The surface this binder covered was mostly the exposed face of a β-sheet, along with an edge strand and the neighbouring loops. It belongs to a sigma 54 modulation protein / S30EA ribosomal protein of unclassified origin, possibly just one domain of it.

Target sequence: MELQVNAAEGMQTSTALEDHIRAKLAGVERRFGERVTRVETYLKDVNAGKGGVDTTCTLEAHPSGLNPVVVESQATDAYSATHDAARKLEKALEHRFARAEGPHR

Starting minibinder, 92 residues: SRERFRRIAREIYEDLNERVRVKAMTFSGEDTYVKFEFELRGVNVNVIIMYEEGEDPEVRIYKSGGESDEELERILRELKRFVEERLERLLQ

Backbone model:
Amino acid sequence: MELQVNAAEGMQTSTALEDHIRAKLAGVERRFGERVTRVETYLKDVNAGKGGVDTTCTLEAHPSGLNPVVVESQATDAYSATHDAARKLEKALEHRFARAEGPHR
Amino acid sequence: SRERFRRIAREIYEDLNERVRVKAMTFSGEDTYVKFEFELRGVNVNVIIMYEEGEDPEVRIYKSGGESDEELERILRELKRFVEERLERLLQ
């Protein structure tokens, strides 16, 4: 599963942040890595330079043979926002694959 | 409506393509998210439009790769404003 990190205008990323994002997406890769070709991470810091709440993390996952799945979370920092978004992504992929495979019964 | 969003996205694609060479246009499965991907000054740029019925649409610009400088940041802010203004007109 390929991972890419993108930052909004005026925001910079770092190797440490990218490594943290990869760690938070390890659960997604472990559960879905054979069926998801890549996840793109989009980070936006609404209150850069002033402190306070608001990093938005958008995850765009590309399941093989299906349209992309997109989820988003906002939290006090990039690490928390990514964690929350990763949990949403796991649920969204679980639902998408269940729907695509049809019911067992 | 999903068909309306797709028509608007295609109009914006054409407008963007006059200014940059758009490499890809990607919709999410719910057609409430479209992404335009291109390279500008050695940096990969993604323009994302998020639109859900009953909400104001949002334009976001993201970058990766290469080095970012003040000139690129200015160009991206101007491009974002251009897309926002065009989107607003198309949604009237």

Nobody measured binding here, and every structure and outcome below is a computed prediction.

At the start, the binder's fourth strand paired with the target's edge around Ala7 and Glu9. Binder Ile48 and Tyr62 lay against target Tyr42, while binder Tyr33 and Lys35 met target Glu60. Each round mutated the working design, the best binder so far, and was compared with it.

Round 1, E58D+I61R+E73R, ranked about the same. On the fourth strand, the shorter Asp58 gave up a salt bridge to target Lys44, while Arg61 traded a backbone hydrogen bond with target Glu9 for a salt bridge. Helical Arg73 rested against that glutamate instead of bonding to target Gly10. Gains and losses may have cancelled, and nothing was kept.

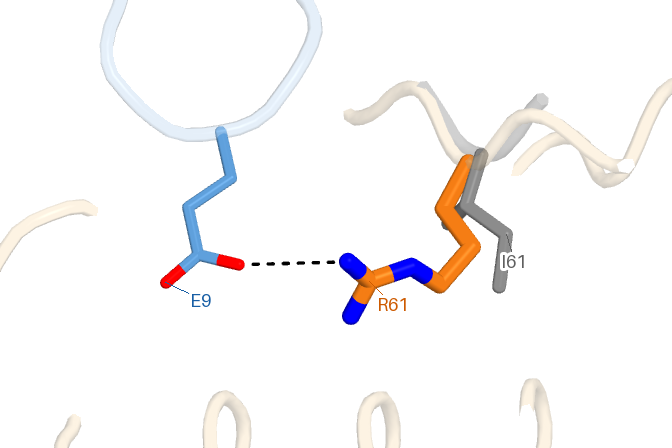
I61R beside target Glu9, with the old side chain gray, the new one orange and target residues blue. These views use one predicted model apiece and draw its polar contacts as dashes; the text counts only contacts that most of the models share.

In round 2, I48E ranked far worse. Ile48, on the third strand, had leaned on target Tyr42, and the variant could not be placed reliably. Burying a carboxylate against that ring, near target Glu60, was probably costly.

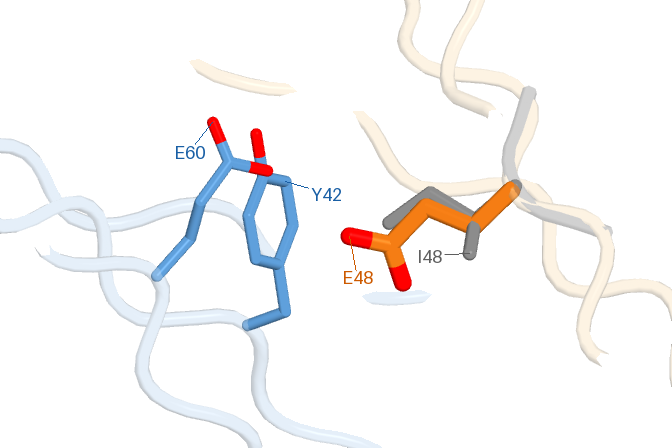
I48E laid onto the earlier pose, with target Tyr42 and Glu60.

Round 3 tried Y62F+K63R, and the ranking hardly moved. Phe62 kept the tyrosine's contacts with target Asn6, Ala7, Ala8, Tyr42 and Leu43 and added Lys44, suggesting the hydroxyl was dispensable. Arg63 retained backbone pairing with target Ala7 but exchanged hydrogen bonds to target Ala8 and Met11 for contact with Glu9. The starting design stayed.

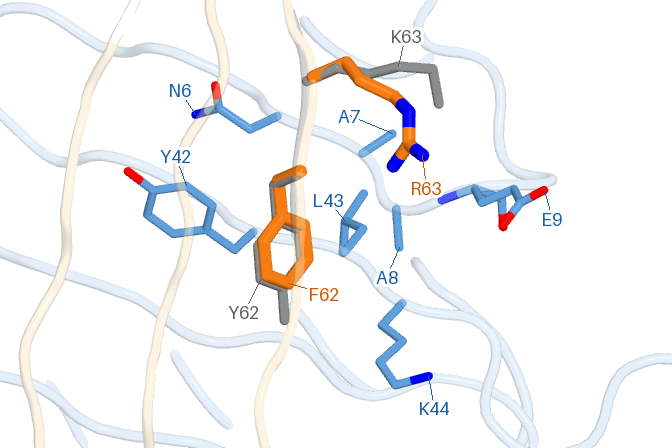
Y62F+K63R with target Asn6 through Glu9 and Tyr42 through Lys44.

Y33T, in round 4, ranked much worse. From the second strand, Tyr33 had hydrogen-bonded to target Glu60 and covered both it and Val70. No dependable complex emerged with threonine, which is presumably too short for either job.

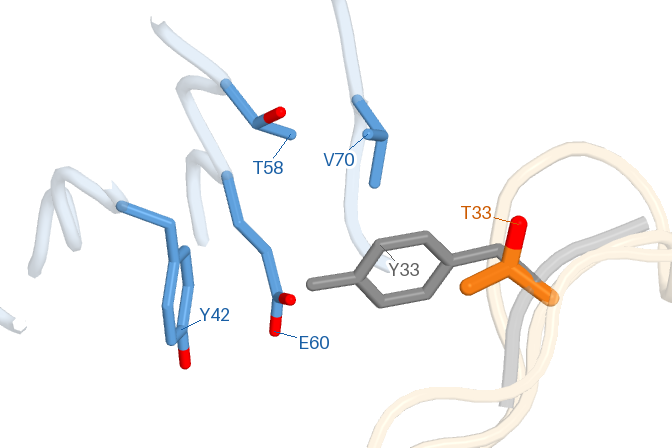
Y33T with target Tyr42, Thr58, Glu60 and Val70.

Round 5 brought E30D+K63R, which ranked better and became the working design. Loop residue 30 lost its salt bridge to target Arg96, and Arg63 behaved as in round 3. Binder Thr26 and Met50 picked up target Pro68 and Glu72, respectively, while binder Lys80 lost its bridge to target Glu9. The contacts offered no clear explanation, and neither mutation was tested alone.

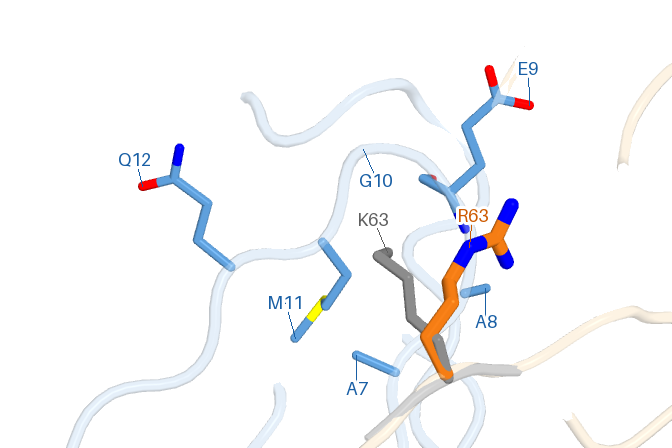
K63R with target Ala7 through Gln12.

G29I ranked better in round 6 and was carried forward. The loop glycine had offered only a backbone hydrogen bond to target Pro68. Isoleucine preserved it and added side-chain contact with target Asn67, Pro68, Val69 and Arg96, so the gain likely came from covering previously unused surface.

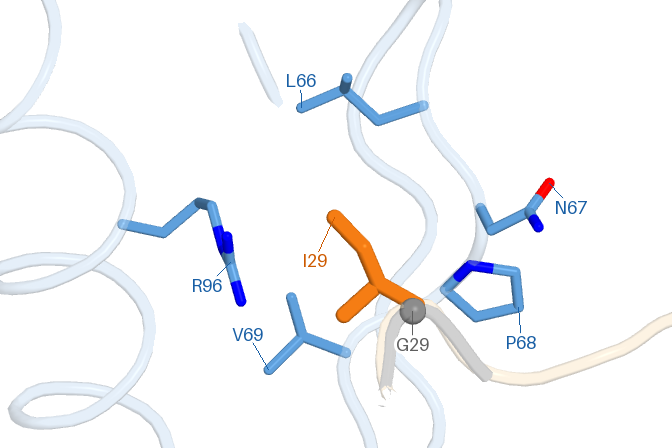
G29I with target Leu66 through Val69 and Arg96.

Next door, round 7's S28L ranked far worse. Ser28 had sat against target Val70, whereas leucine contacted target Glu60 and Pro68. Binder Ile29 shifted onto Val70 and lost its backbone bond to Pro68, and binder Thr26 lost that proline too. The larger side chain seems to have displaced the loop.

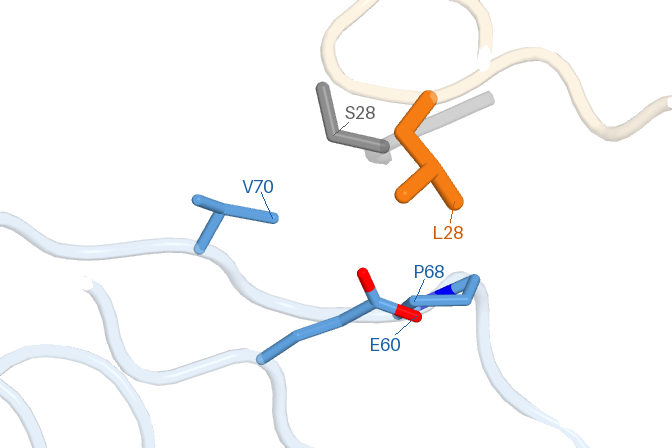
S28L with target Glu60, Pro68 and Val70.

Round 8 combined S28Y+Y33F+E58R and ranked much worse, with no trustworthy docking arrangement. It put a bulky ring by target Val70, removed the hydroxyl that bonded to target Glu60, and placed a positive charge near target Lys44. Any of these could have hurt.

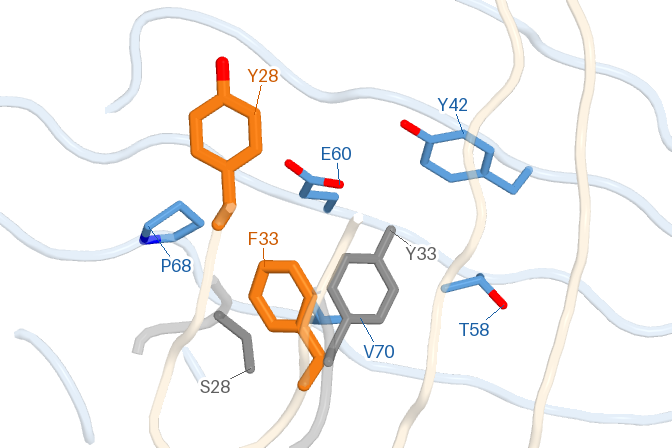
Y33F and S28Y with target Tyr42, Thr58, Glu60, Pro68 and Val70.

With Y62F+S64P+L76M, round 9 ranked better, and all three were kept. Phe62 stayed on target Asn6 through Ala8 and Tyr42, though it left Leu43 and Lys44. Pro64 gave up serine's hydrogen bond to target Asn6, but binder Gly65 gained backbone pairing with target Val5. Helical Met76 reached target Glu9, where leucine had made no lasting contact. Binder Glu58 also regained its bridge to target Lys44, and binder Arg63 bonded to target Met11. Longer strand pairing may have helped, though the credit cannot be divided.

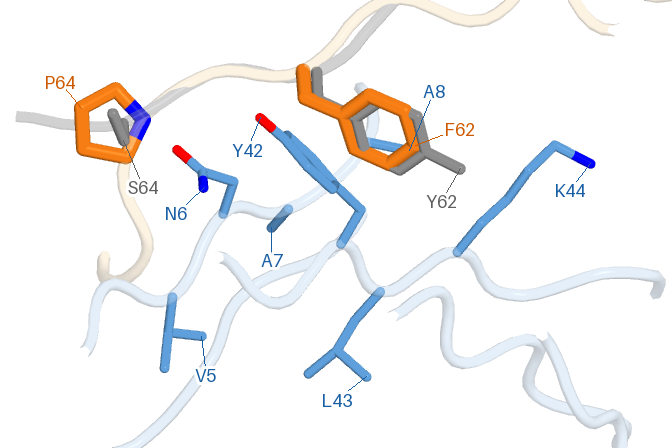
Y62F and S64P with target Val5 through Ala8 and Tyr42 through Lys44.

K35L+F62Y ranked far worse in round 10, leaving the binding mode uncertain. Lys35, on the second strand, had bridged target Glu40 and Glu60 and hydrogen-bonded to target Tyr42, none of which leucine can do. Since earlier designs tolerated Tyr62, losing the lysine was the likelier cause.

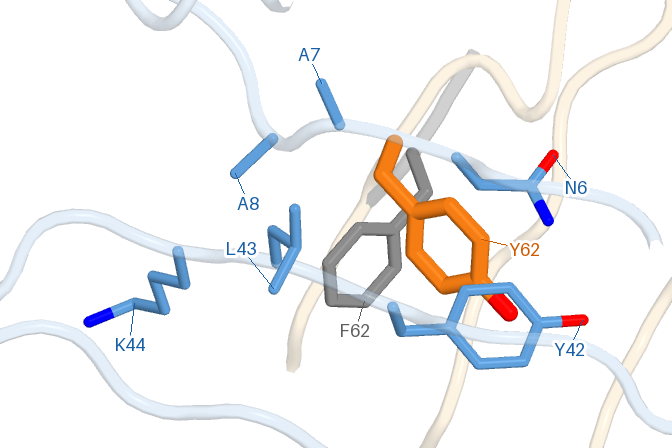
F62Y laid onto the earlier pose, with target Asn6 through Ala8 and Tyr42 through Lys44.

Round 11 tested F62L alone, and it ranked much worse. Leucine touched the same target residues, Asn6 through Ala8 and Tyr42, so the contacts did not explain the drop. Perhaps a flat ring filled the space more completely.

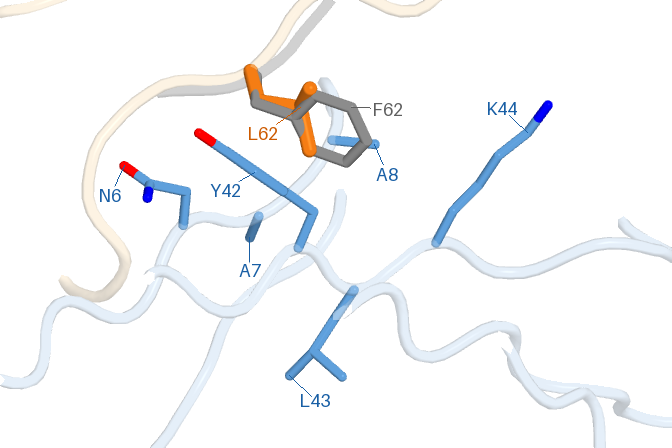
F62L with target Asn6 through Ala8 and Tyr42 through Lys44.

I29Y left the ranking essentially unchanged in round 12. Tyrosine kept the backbone bond to target Pro68 and the contacts with target Asn67 and Arg96, and added Val69, which isoleucine no longer touched. This site apparently accepted bulky side chains of different shapes. Ile29 remained.

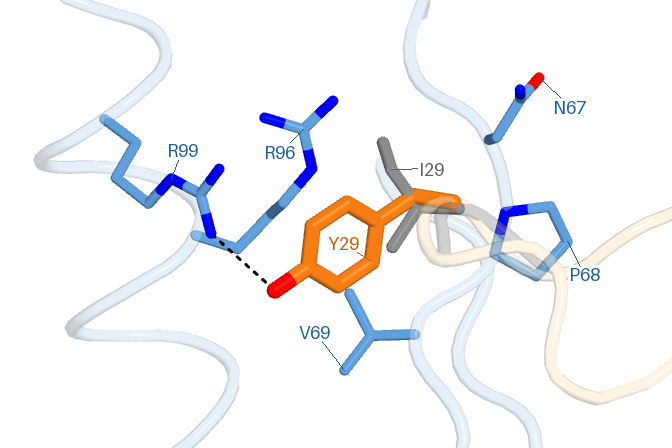
I29Y with target Asn67 through Val69, Arg96 and Arg99.

In round 13, S28P+N46D+E58Q ranked far worse, and no convincing complex formed. Proline constrained the loop beside target Val70, Asp46 brought a negative charge to where asparagine had touched target Tyr42, and neutral Gln58 could not form a salt bridge with target Lys44. Their separate effects stayed unresolved.

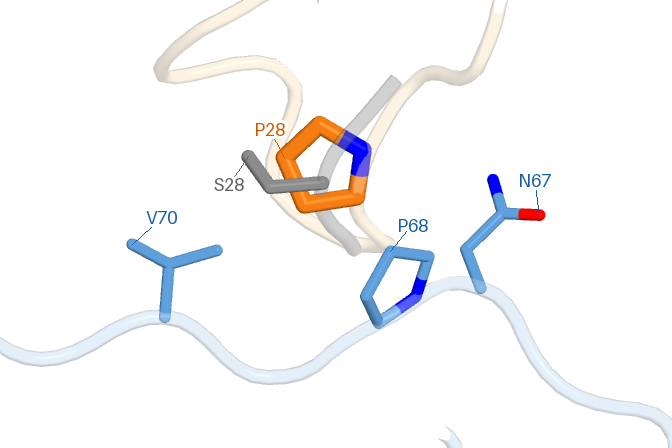
S28P laid onto the earlier pose, with target Asn67, Pro68 and Val70.

Round 14, P64F, ranked much worse. Proline had only grazed target Val5 through Ala7, and phenylalanine reached out to target Gln4. Meanwhile, binder Gly65 and Gly66 lost their hydrogen bonds to target Val5 and Thr13, respectively. Proline may have mattered more for shaping the adjoining backbone than for its own contacts.

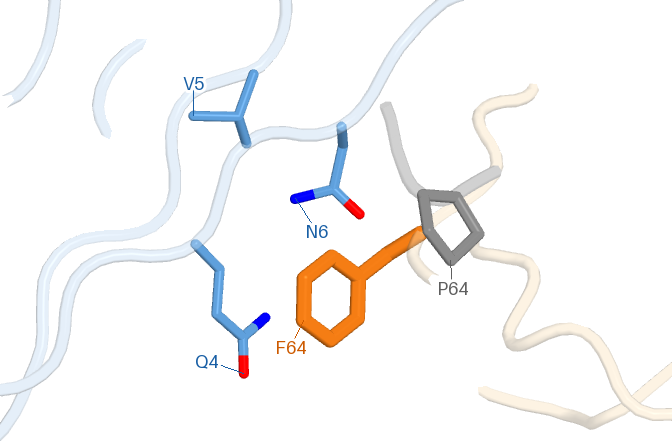
P64F with target Gln4, Val5 and Asn6.

I48L+R63Y+E67Y ranked far worse in round 15. Leu48 still met target Tyr42, and Tyr63 still paired with target Ala7 but lacked arginine's bond to target Met11. Loop residue 67 went from brushing target Gln12 to no consistent contact. Binder Glu73 and Met76 also came away from target Glu9, suggesting that this end of the interface loosened, though no single mutation could be blamed.

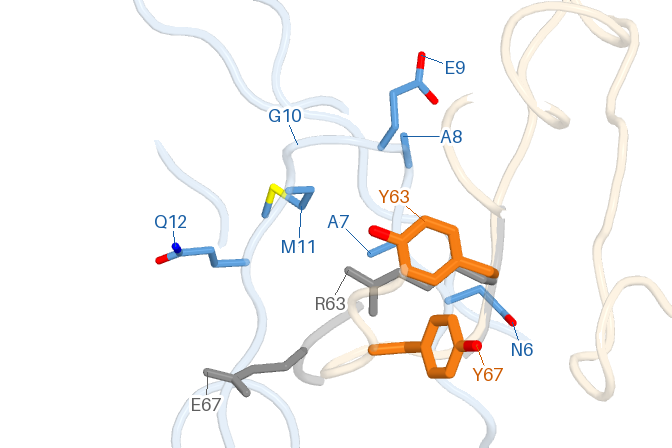
R63Y and E67Y with target Asn6 through Gln12.

Round 16's F62W ranked much worse. The binder docked differently, with tryptophan on target Asp77 and Tyr79, away from phenylalanine's site between target Ala7 and Tyr42. The larger indole probably did not fit there.

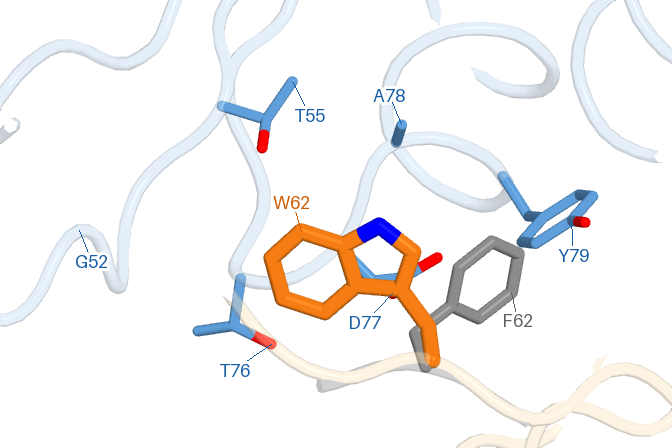
F62W with the old binder laid onto the new pose, showing target Gly52, Thr55 and Thr76 through Tyr79.

In round 17, Y33G+I48P ranked far worse and gave no reliable placement. Glycine removed the ring covering target Glu60 and Val70, and proline replaced the isoleucine against target Tyr42. Both residues suit β-strands poorly, so the binder's own sheet may also have suffered.

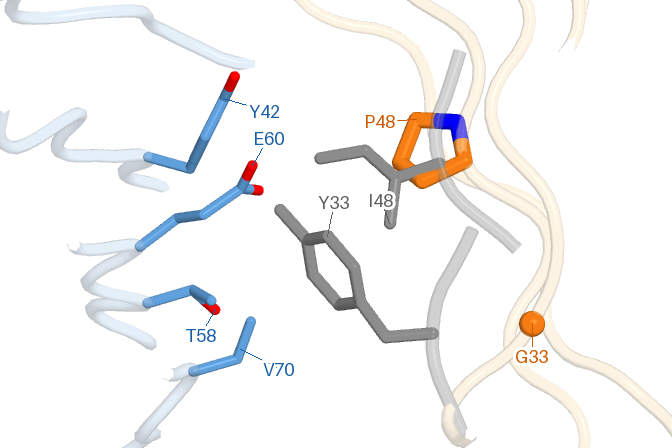
Y33G+I48P with target Tyr42, Thr58, Glu60 and Val70.

The best design overall came from round 9 and carried G29I+E30D+Y62F+K63R+S64P+L76M. It ranked far better than the start, with a confidently predicted interface.

Final sequence: SRERFRRIAREIYEDLNERVRVKAMTFSIDDTYVKFEFELRGVNVNVIIMYEEGEDPEVRIFRPGGESDEELERIMRELKRFVEERLERLLQ

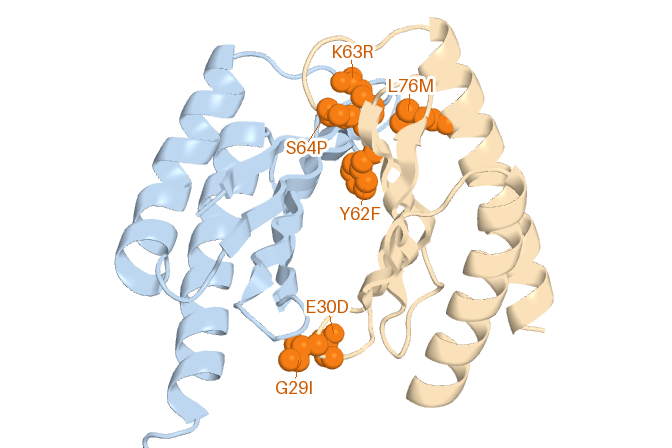
The final complex, with the target pale blue, the binder pale orange and side chains that differ from the start as orange spheres.

For this target, the predictions favored a binder strand paired along its Val5 to Ala7 edge, with nonpolar side chains around its Tyr42. That meant isoleucine at binder position 48 and phenylalanine or tyrosine at 62. The target's acidic Glu40 and Glu60 suited the binder's positive Lys35, with binder Tyr33 supplying a ring and hydroxyl to Glu60. By the target's Pro68 loop, small serine at binder position 28 and bulky isoleucine or tyrosine at 29 did best.

Binder Arg63, Pro64 and Met76 were favored along the edge, although each arrived in a combination. Binder Glu58, Arg60 and Lys80 supplied salt bridges to target Lys44, Glu72 and Glu9, respectively, but their individual value was not established.

The clearest things to avoid in the predictions were glutamate at binder position 48, threonine at 33, leucine at 28, phenylalanine at 64, and leucine or tryptophan at 62. Changes that disturbed the backbone hydrogen bonds to target Val5 or Pro68 also fared poorly, even when they added side-chain contacts.